Student: What does the starting nanobody look like on its target, the cysteine desulfuration protein SufE from Crateriforma?

Target: MIDEIVQDIEDCDDPREQFELLIELGDQAESLDDKWKIENFRVQGCTSNVWLVALPDDSSPSGLKFLADSDAHLVRGLVTLVLYLVKDKTAAEIAEYDFESKFDQLGLARHLSSARSNGLKSMADRVRQLSQMPAE

Starting nanobody: QVQLQESGGGLVQAGGSLRLSCAASGSISSIKVMGWYRQAPGKQRELVAAIPTYGGTNYANSVKGRFTISRDNAANTVYLQMNSLKPEDTAVYYCNVAIAGGVFYAYEYWGQGTQVTVSS

Computed backbone of the complex, before any changes:
């Protein structure tokens, strides 16, 4: 289950094993329909393709449902982790969430290349930006 | 805000053809992608084909080479030409439109569905 994989990522000290767990996390995520994989929804600042969409969802604490995918296995795991970290948060909680501290706690800043760390930051910043937009 | 009107379903023999159409009206200036989903009884809805305003079309593997999606931008109408139909294509087909509501924020609209039945 996704919860167990995230717990294993949190408990893991070995970078190679952590990357395998992130790939497994991405493999458990639902596929994003190809209709969303267009430039309008592509996250800038990532060396791999990453797509992220926010849709209204009144059942969610944030009022949003986030959908995401990537064409690189590790990056698909990273974006899935970002979405997992915010899944139970309100929009205000997402806006204040300290992603950087959480990524440091997980060891991701040490284990990821600069390019992948910058991409992870771009994904987190986009989720924060989307949570601050007024619902129409 | 967006109204979708589907047509073109029906009963057809295996190997035959049908053409579905879906006209979008209302607040249509921000349409980013139009497409077709289908749902057979007891199965989950699946994407069949999509055509973005800019960029390339997408097809489910099960329909590649048999179905063609196209779009009339002036009429805001999407078409699905379905050739070489098989009984496993039997489903309700739904028009779907995605509209940009801002940076990365989107809305989806769904038609009411049109039945396609392919007999042996």
């Amino acid at each position: 289950m996704i919860d167990e994989i995230v717990q294993d990522i949190e408990d893991c000290d070995d970078p190679r094993e952590q990357f395998e767990l992130l790939i497994e996390l991405g493999d458990q995520a639902e596929s994003l329909d190809d209709k969303w994989k267009i430039e309008n929804f592509r996250v800038q600042g990532c060396t791999s393709n990453v797509w992220l969409v926010a849709l209204p969802d009144d059942s969610s604490p944030s009022g949003l449902k986030f959908l995401a995918d990537s064409d690189a296995h590790l990056v698909r795991g990273l974006v899935t982790l970002v979405l997992y970290l915010v899944k139970d948060k309100t929009a205000a909680e997402i806006a204040e969430y300290d992603f950087e501290s959480k990524f440091d706690q997980l060891g991701l800043a040490r284990h990821l290349s600069s390019a992948r760390s910058n991409g992870l930051k771009s994904m987190a910043d986009r989720v924060r930006q989307l949570s601050q937009m007024p619902a129409e | 805000q967006v109204q979708l009107q589907e047509s073109g379903g029906g009963l057809v023999q295996a190997g035959g053809s049908l053409r579905l159409s879906c006209a979008a009206s209302g607040s249509i200036s921000s349409i980013k992608v139009m497409g077709w989903y289908r749902q057979a009884p007891g199965k989950q809805r699946e994407l069949v084909a999509a055509i973005p305003t800019y960029g390339g079309t997408n097809y489910a593997n099960s329909v590649k080479g048999r179905f063609t999606i196209s779009r009339d931008n002036a009429a805001n109408t999407v078409y699905l030409q379905m050739n070489s139909l098989k009984p496993e294509d039997t489903a309700v087909y739904y028009c779907n439109v995605a509209i940009a509501g801002g940076v990365f924020y989107a809305y989806e609209y769904w038609g009411q569905g049109t039945q396609v039945t392919v007999s042996s």

Tutor: Every structure and binding effect here is computed, not measured. Numbering is sequential along each chain, not antibody-style. The nanobody's CDR3 pairs its backbone with target strand residue Ala54 and rests against target Trp36 and Phe41. Binder Tyr37, Asn96 and Glu108 surround target Lys35.

Student: The first mutant has Lys32→Thr in CDR1, plus Gly101→Arg, Gly102→Lys and Phe104→Trp in CDR3. Lys32 touches target Asn40, the glycines touch little, and Phe104 meets target Phe41, Arg126 and Leu130. Could these tighten the hold?

Tutor: No, the predicted hold stays similar. Trp104 reaches further, to target Arg42, Val43 and Leu52, and Arg101 forms a salt bridge with target Glu136. The extra contacts bring no clear gain, so the starting design stays.

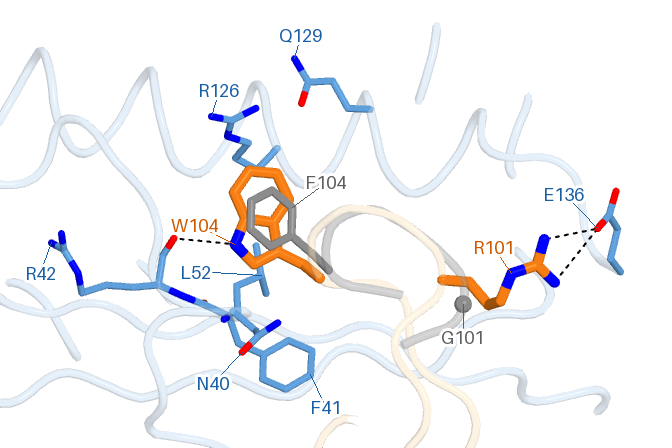
Phe104→Trp and Gly101→Arg near target Phe41, Arg126 and Glu136, with old side chains gray, new ones orange and target residues blue. Throughout, dashed lines are the polar contacts of just the one model drawn; a bond that most other predictions lack is treated as absent in the text.

Student: Categorise Phe104→Gly, Ala106→Asn and Glu108→Lys: enhancing, reducing or neutral? Phe104 and Ala106 pair with target Ala54, and Glu108 forms a salt bridge with target Lys35.

Tutor: Strongly affinity-reducing, by prediction, with no reliable placement on the target. Lys108 may repel Lys35, though the mutations can't be separated.

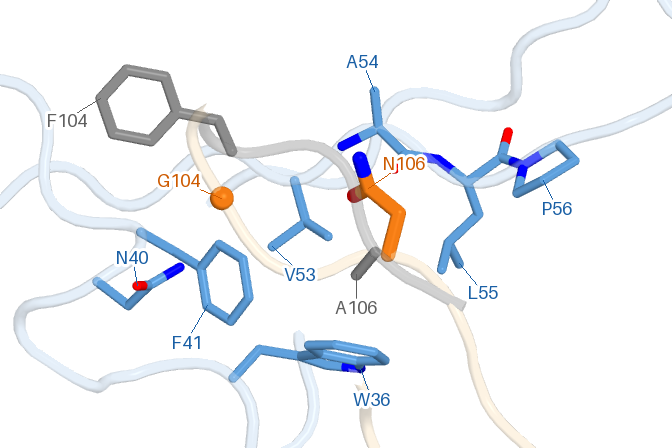
Phe104→Gly and Ala106→Asn, overlaid on the earlier design's pose, near target Trp36, Phe41 and Ala54.

Student: What do Asn58→Arg, Gly101→Pro, Ala106→Ile and Tyr107→Trp do to affinity? Asn58, in CDR2, touches target Asp34, Gly101 has no lasting partner, Ala106 meets target Trp36 and Phe41, and Tyr107 meets target Pro56 and Glu136.

Tutor: They sharply reduce predicted affinity, and the binding mode is uncertain. Branched isoleucine may crowd the space alanine fits, or proline may distort the loop.

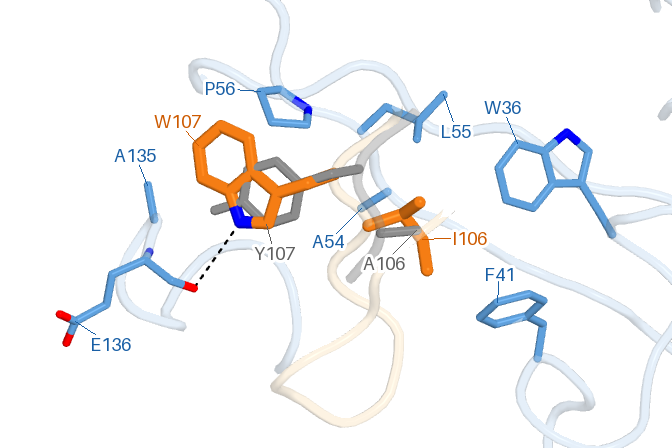
Ala106→Ile and Tyr107→Trp near target Trp36, Phe41 and Pro56.

Student: Is it true that Asn58→Asp and Phe104→Ile would leave binding unaffected? Asn58 lies against target Asp34, and Phe104 against target Phe41, Arg126 and Leu130.

Tutor: No, predicted binding drops steeply, without a dependable pose. Asp58 could repel Asp34, and isoleucine, branching close to the backbone, could fit poorly where a flat ring sits.

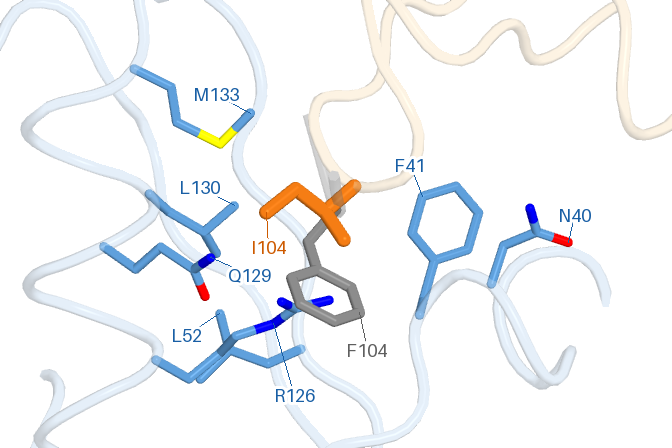
Phe104→Ile near target Phe41, Arg126 and Leu130.

Student: Say whether Val33→Ile, Ala100→Glu and Phe104→Gly raise binding. Val33, in CDR1, touches target Lys35, Ala100 grazes target Asn40, and Phe104 sits against target Phe41, Arg126 and Leu130.

Tutor: They do, in the prediction, making this the best design so far. Ile33 adds target Trp36 and Ile38, and Glu100 hydrogen-bonds to Asn40. Gly104 gives up the ring's contacts but keeps its backbone bond to target Ala54. The gains plausibly outweigh that loss, and the earlier setback with Gly104 probably came from its companions.

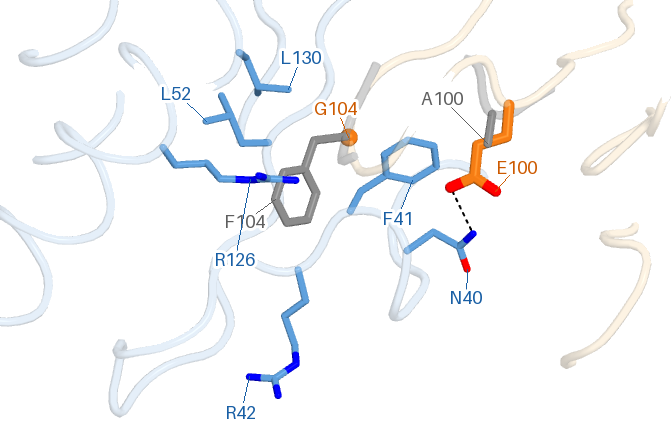
Phe104→Gly and Ala100→Glu near target Asn40, Phe41 and Arg126.

Student: From that design, could Val103→Asp and Gly104→Trp give a tighter hold? Val103 skims target Asn40, Arg126, Leu130 and Met133, while Gly104 pairs with target Ala54.

Tutor: No, the modelled hold is much looser. Trp104 meets target Phe41, Arg126 and their neighbours but loses the Ala54 bond, and Asp103 finds no stable partner. Tryptophan keeps that bond in the first mutant, so its fit probably depends on the surrounding loop.

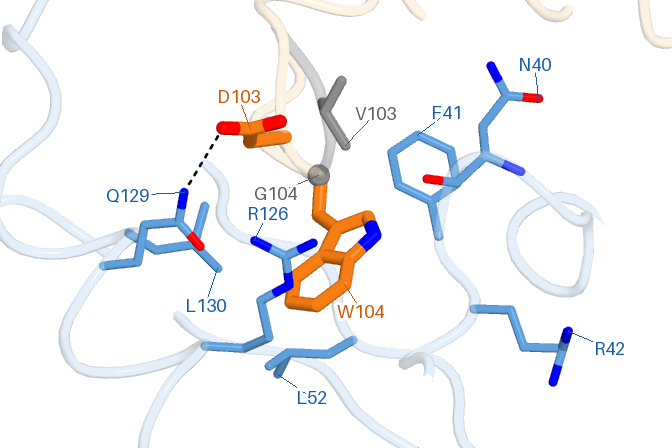
Gly104→Trp and Val103→Asp near target Phe41, Arg126 and Leu130.

Student: How would you categorise Ile33→Leu with Tyr105→Gln? Ile33 touches target Lys35, Trp36 and Ile38, and Tyr105 covers target Ala54, Pro56, Leu64 and Ala135.

Tutor: Affinity-reducing, as computed. Leu33 keeps the same partners, whereas Gln105 leaves that nonpolar patch for target Met133. The polar glutamine looks the likelier cause.

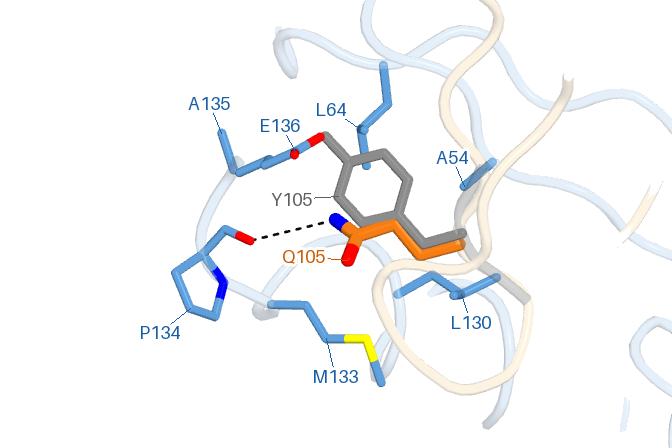
Tyr105→Gln near target Ala54, Leu64 and Met133.

Student: What happens to affinity with Asn58→Tyr, Gly102→Leu, Ala106→Tyr and Tyr107→Arg? On the target, Asn58 touches Asp34, Gly102 brushes Met133, Ala106 meets Trp36 and Phe41, and Tyr107 meets Pro56 and Glu136.

Tutor: Predicted affinity falls a long way. Leu102 reaches target Pro134, and Arg107 loses Glu136. Tyr106 still touches both target rings but loses its backbone bond to target Ala54, suggesting that bulk here pushes the strands apart.

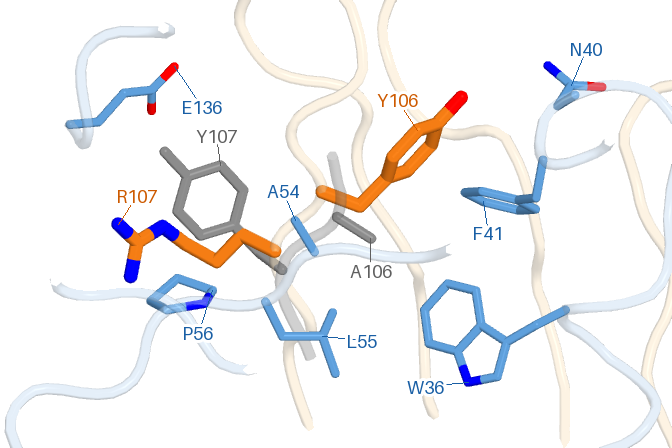
Ala106→Tyr and Tyr107→Arg near target Trp36, Phe41 and Pro56.

Student: Would Tyr54→Asn and Val103→Phe leave binding unaffected? Binder Tyr54, in CDR2, has no regular partner, and Val103 only skims the target around Arg126 and Met133.

Tutor: Yes, predicted binding is essentially unaffected. Asn54 grazes target Ile38, while Phe103 rests on Met133 and bonds to Arg126 through its backbone. These contacts seem peripheral, and the mutations aren't kept.

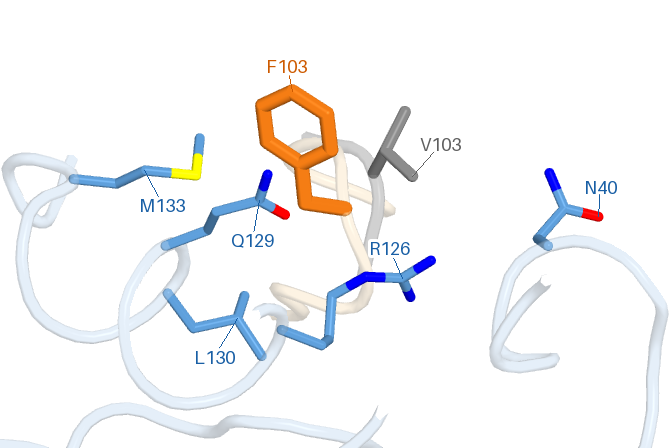
Val103→Phe near target Arg126, Leu130 and Met133.

Student: Say whether Glu100→Asp and Gly104→Glu raise binding. Glu100 hydrogen-bonds to target Asn40, and Gly104 to target Ala54.

Tutor: They don't; they greatly lower predicted binding, leaving the pose unresolved. The shorter aspartate may miss Asn40, and Glu104 may bury a charge beside target Phe41 and Leu130.

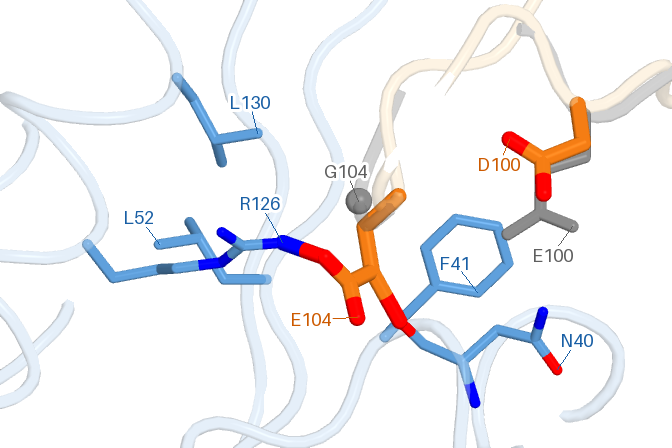
Gly104→Glu and Glu100→Asp near target Asn40, Phe41 and Leu130.

Student: Could Ala50→Asp, Asn58→Met, Gly104→Asn and Tyr107→Ile tighten the hold? Ala50, in CDR2, touches target Lys35; the others meet target Asp34, Ala54, and Pro56 with Glu136, respectively.

Tutor: No, the predicted hold is far looser, although Asn104 adds hydrogen bonds to target Asn40, Phe41, Arg42, Leu52 and Arg126. Asp50 hardly reaches Lys35, and binder Tyr37 loses its packing against target Asp33 and Lys35. Disturbing that region may cost more than the new bonds return.

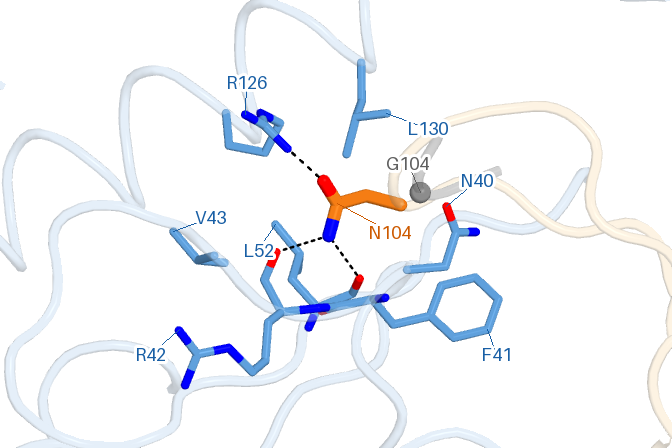
Gly104→Asn near target Asn40, Phe41, Arg42 and Arg126.

Student: Categorise Asn96→Arg, Val103→Arg, Gly104→Ala and Tyr105→Phe. In CDR3, Asn96 hydrogen-bonds to target Lys35, Val103 brushes target Arg126, Gly104 pairs with target Ala54, and Tyr105 covers the patch around target Pro56.

Tutor: Heavily affinity-reducing in the model, which settles on no trustworthy arrangement. Both arginines would lie near positive target residues, so repulsion is plausible.

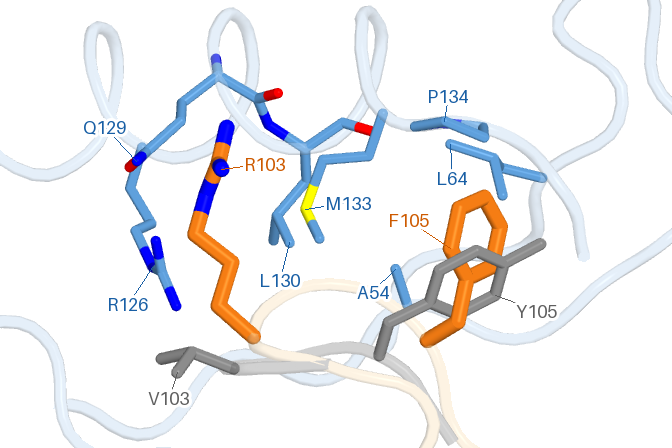
Tyr105→Phe and Val103→Arg, overlaid on the earlier design's pose, near target Ala54, Leu64 and Arg126.

Student: What do Asn96→Ser and Tyr107→Val do to affinity? Asn96 bonds to target Lys35, and Tyr107 touches target Pro56 and bonds to the backbone of target Glu136.

Tutor: They leave predicted affinity about where it is, and aren't kept. Ser96 only just reaches Lys35, and Val107 retains Pro56 alone. Neither lost hydrogen bond appears essential.

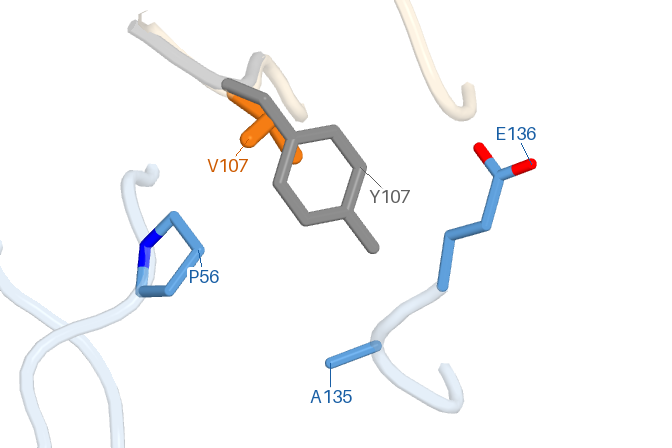
Tyr107→Val near target Pro56, Ala135 and Glu136.

Student: Is it true that Asn58→Ser and Tyr105→Leu would leave binding unaffected? Asn58 rests on target Asp34, and Tyr105 on target Ala54, Pro56, Leu64 and Ala135.

Tutor: No, predicted binding rises, and this becomes the best design so far. Ser58 lightly touches target Asp34 and Lys35, and Leu105 keeps only Ala54. The contacts don't explain the gain, though leucine, unlike glutamine, keeps position 105 nonpolar.

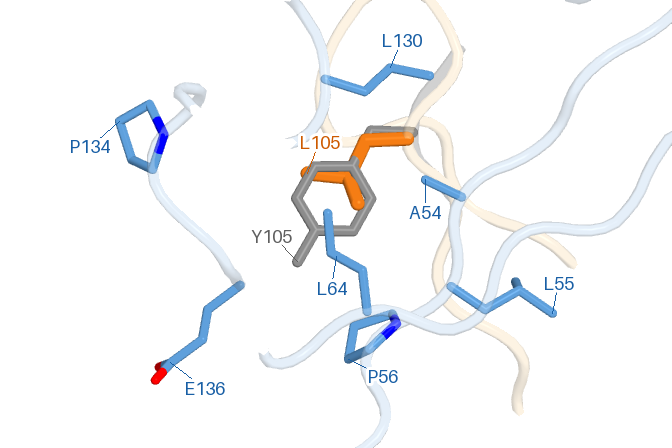
Tyr105→Leu near target Ala54, Pro56 and Leu64.

Student: Building on that, say whether Tyr54→Ser and Tyr107→Arg raise binding. Binder Tyr54 still lacks a partner, and Tyr107 meets target Pro56 and Glu136.

Tutor: They don't; computed binding is flat, so neither is adopted here. Ser54 stays clear of the target, and Arg107 keeps only Pro56. As with valine, a nonaromatic side chain seems sufficient there.

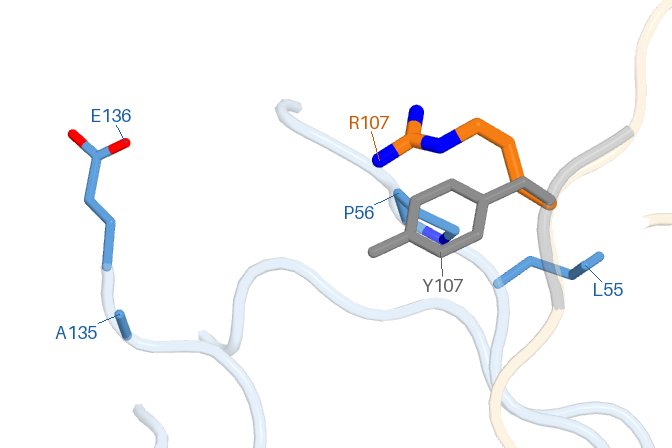
Tyr107→Arg near target Pro56, Ala135 and Glu136.

Student: Could Lys32→Ile, Gly102→Arg, Val103→Pro and Tyr107→Arg give a tighter hold? On the target, Lys32 touches Asn40, Gly102 and Val103 graze the area around Met133, and Tyr107 meets Pro56 and Glu136.

Tutor: Yes, a tighter predicted hold, and the best design so far. Ile32 lies against target Phe41, Arg102 rests on Met133 and forms a salt bridge with Glu136, and Pro103's backbone bonds to target Arg126. Arg107 keeps Pro56. Since it brings no gain in the previous mutant, the others probably contribute more, with proline perhaps stiffening the loop.

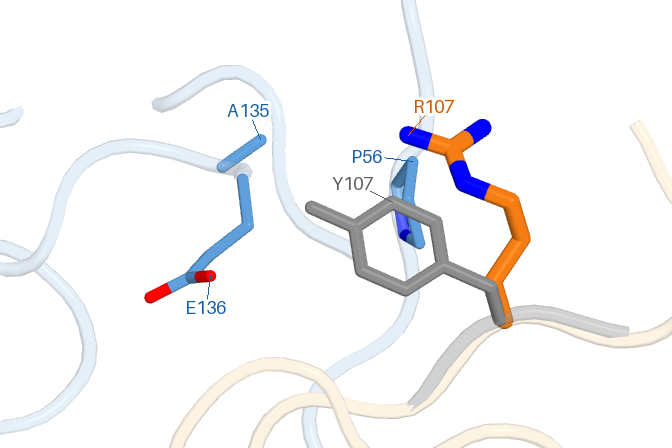
Tyr107→Arg beside target Pro56, Ala135 and Glu136.

Student: On that design, categorise Gly104→Arg, Leu105→Phe and Arg107→Lys. Gly104 pairs with target Ala54, Leu105 rests on it, and Arg107 touches target Pro56.

Tutor: Affinity-reducing, according to the prediction. Arg104 loses the backbone bond, Phe105 shifts to Pro56 and target Glu136, and Lys107 has no consistent contact. Binder Arg102 also loses its salt bridge, suggesting that the loop is displaced.

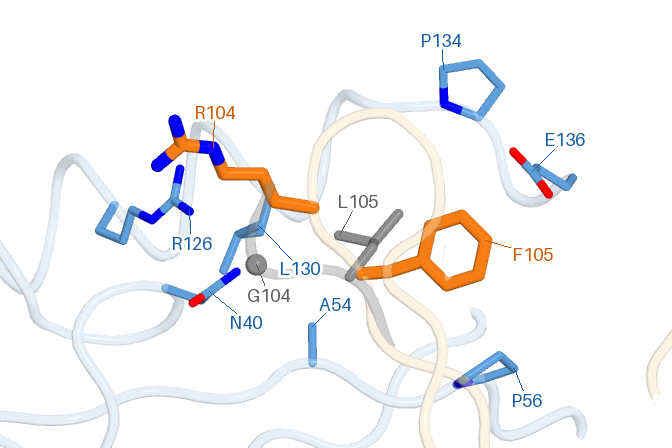
Leu105→Phe and Gly104→Arg near target Ala54, Pro56, Arg126 and Glu136.

Student: Which design comes out best overall?

Tutor: The one carrying Lys32→Ile, Val33→Ile, Asn58→Ser, Ala100→Glu, Gly102→Arg, Val103→Pro, Phe104→Gly, Tyr105→Leu and Tyr107→Arg. Its modelled interface is confident, and its predicted binding is far better than the start's.

Final nanobody: QVQLQESGGGLVQAGGSLRLSCAASGSISSIIIMGWYRQAPGKQRELVAAIPTYGGTSYANSVKGRFTISRDNAANTVYLQMNSLKPEDTAVYYCNVAIEGRPGLAREYWGQGTQVTVSS

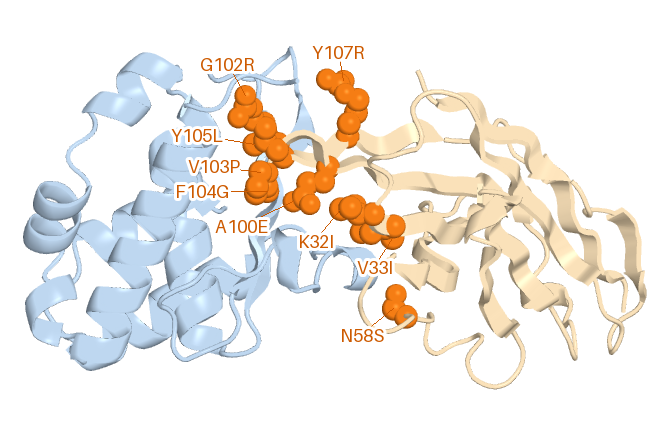
The whole final complex, with the target pale blue, the binder pale orange and side chains that differ from the start as orange spheres.

Student: So what does this target want from a binder?

Tutor: The predictions favor a CDR3 that pairs with target Ala54 through the backbone of positions 104 and 106. That goes with small alanine at 106, against target Trp36 and Phe41, and glycine at 104 in the improved loop, although aromatic rings fit there in the starting one. They also favor keeping binder Tyr37, Ala50 and Glu108 around target Lys35.

Around that core, the favored design has nonpolar side chains at 32, 33 and 105, serine at 58, glutamate at 100 for target Asn40, arginine at 102 for target Glu136, and proline at 103. Binder positions 54 and 107 look more forgiving.

The predictions argue against enlarging 106, putting positive charge near Lys35, or adding contacts at the expense of the backbone pairing. Every mutant changes several positions, so these preferences remain inferences about combinations.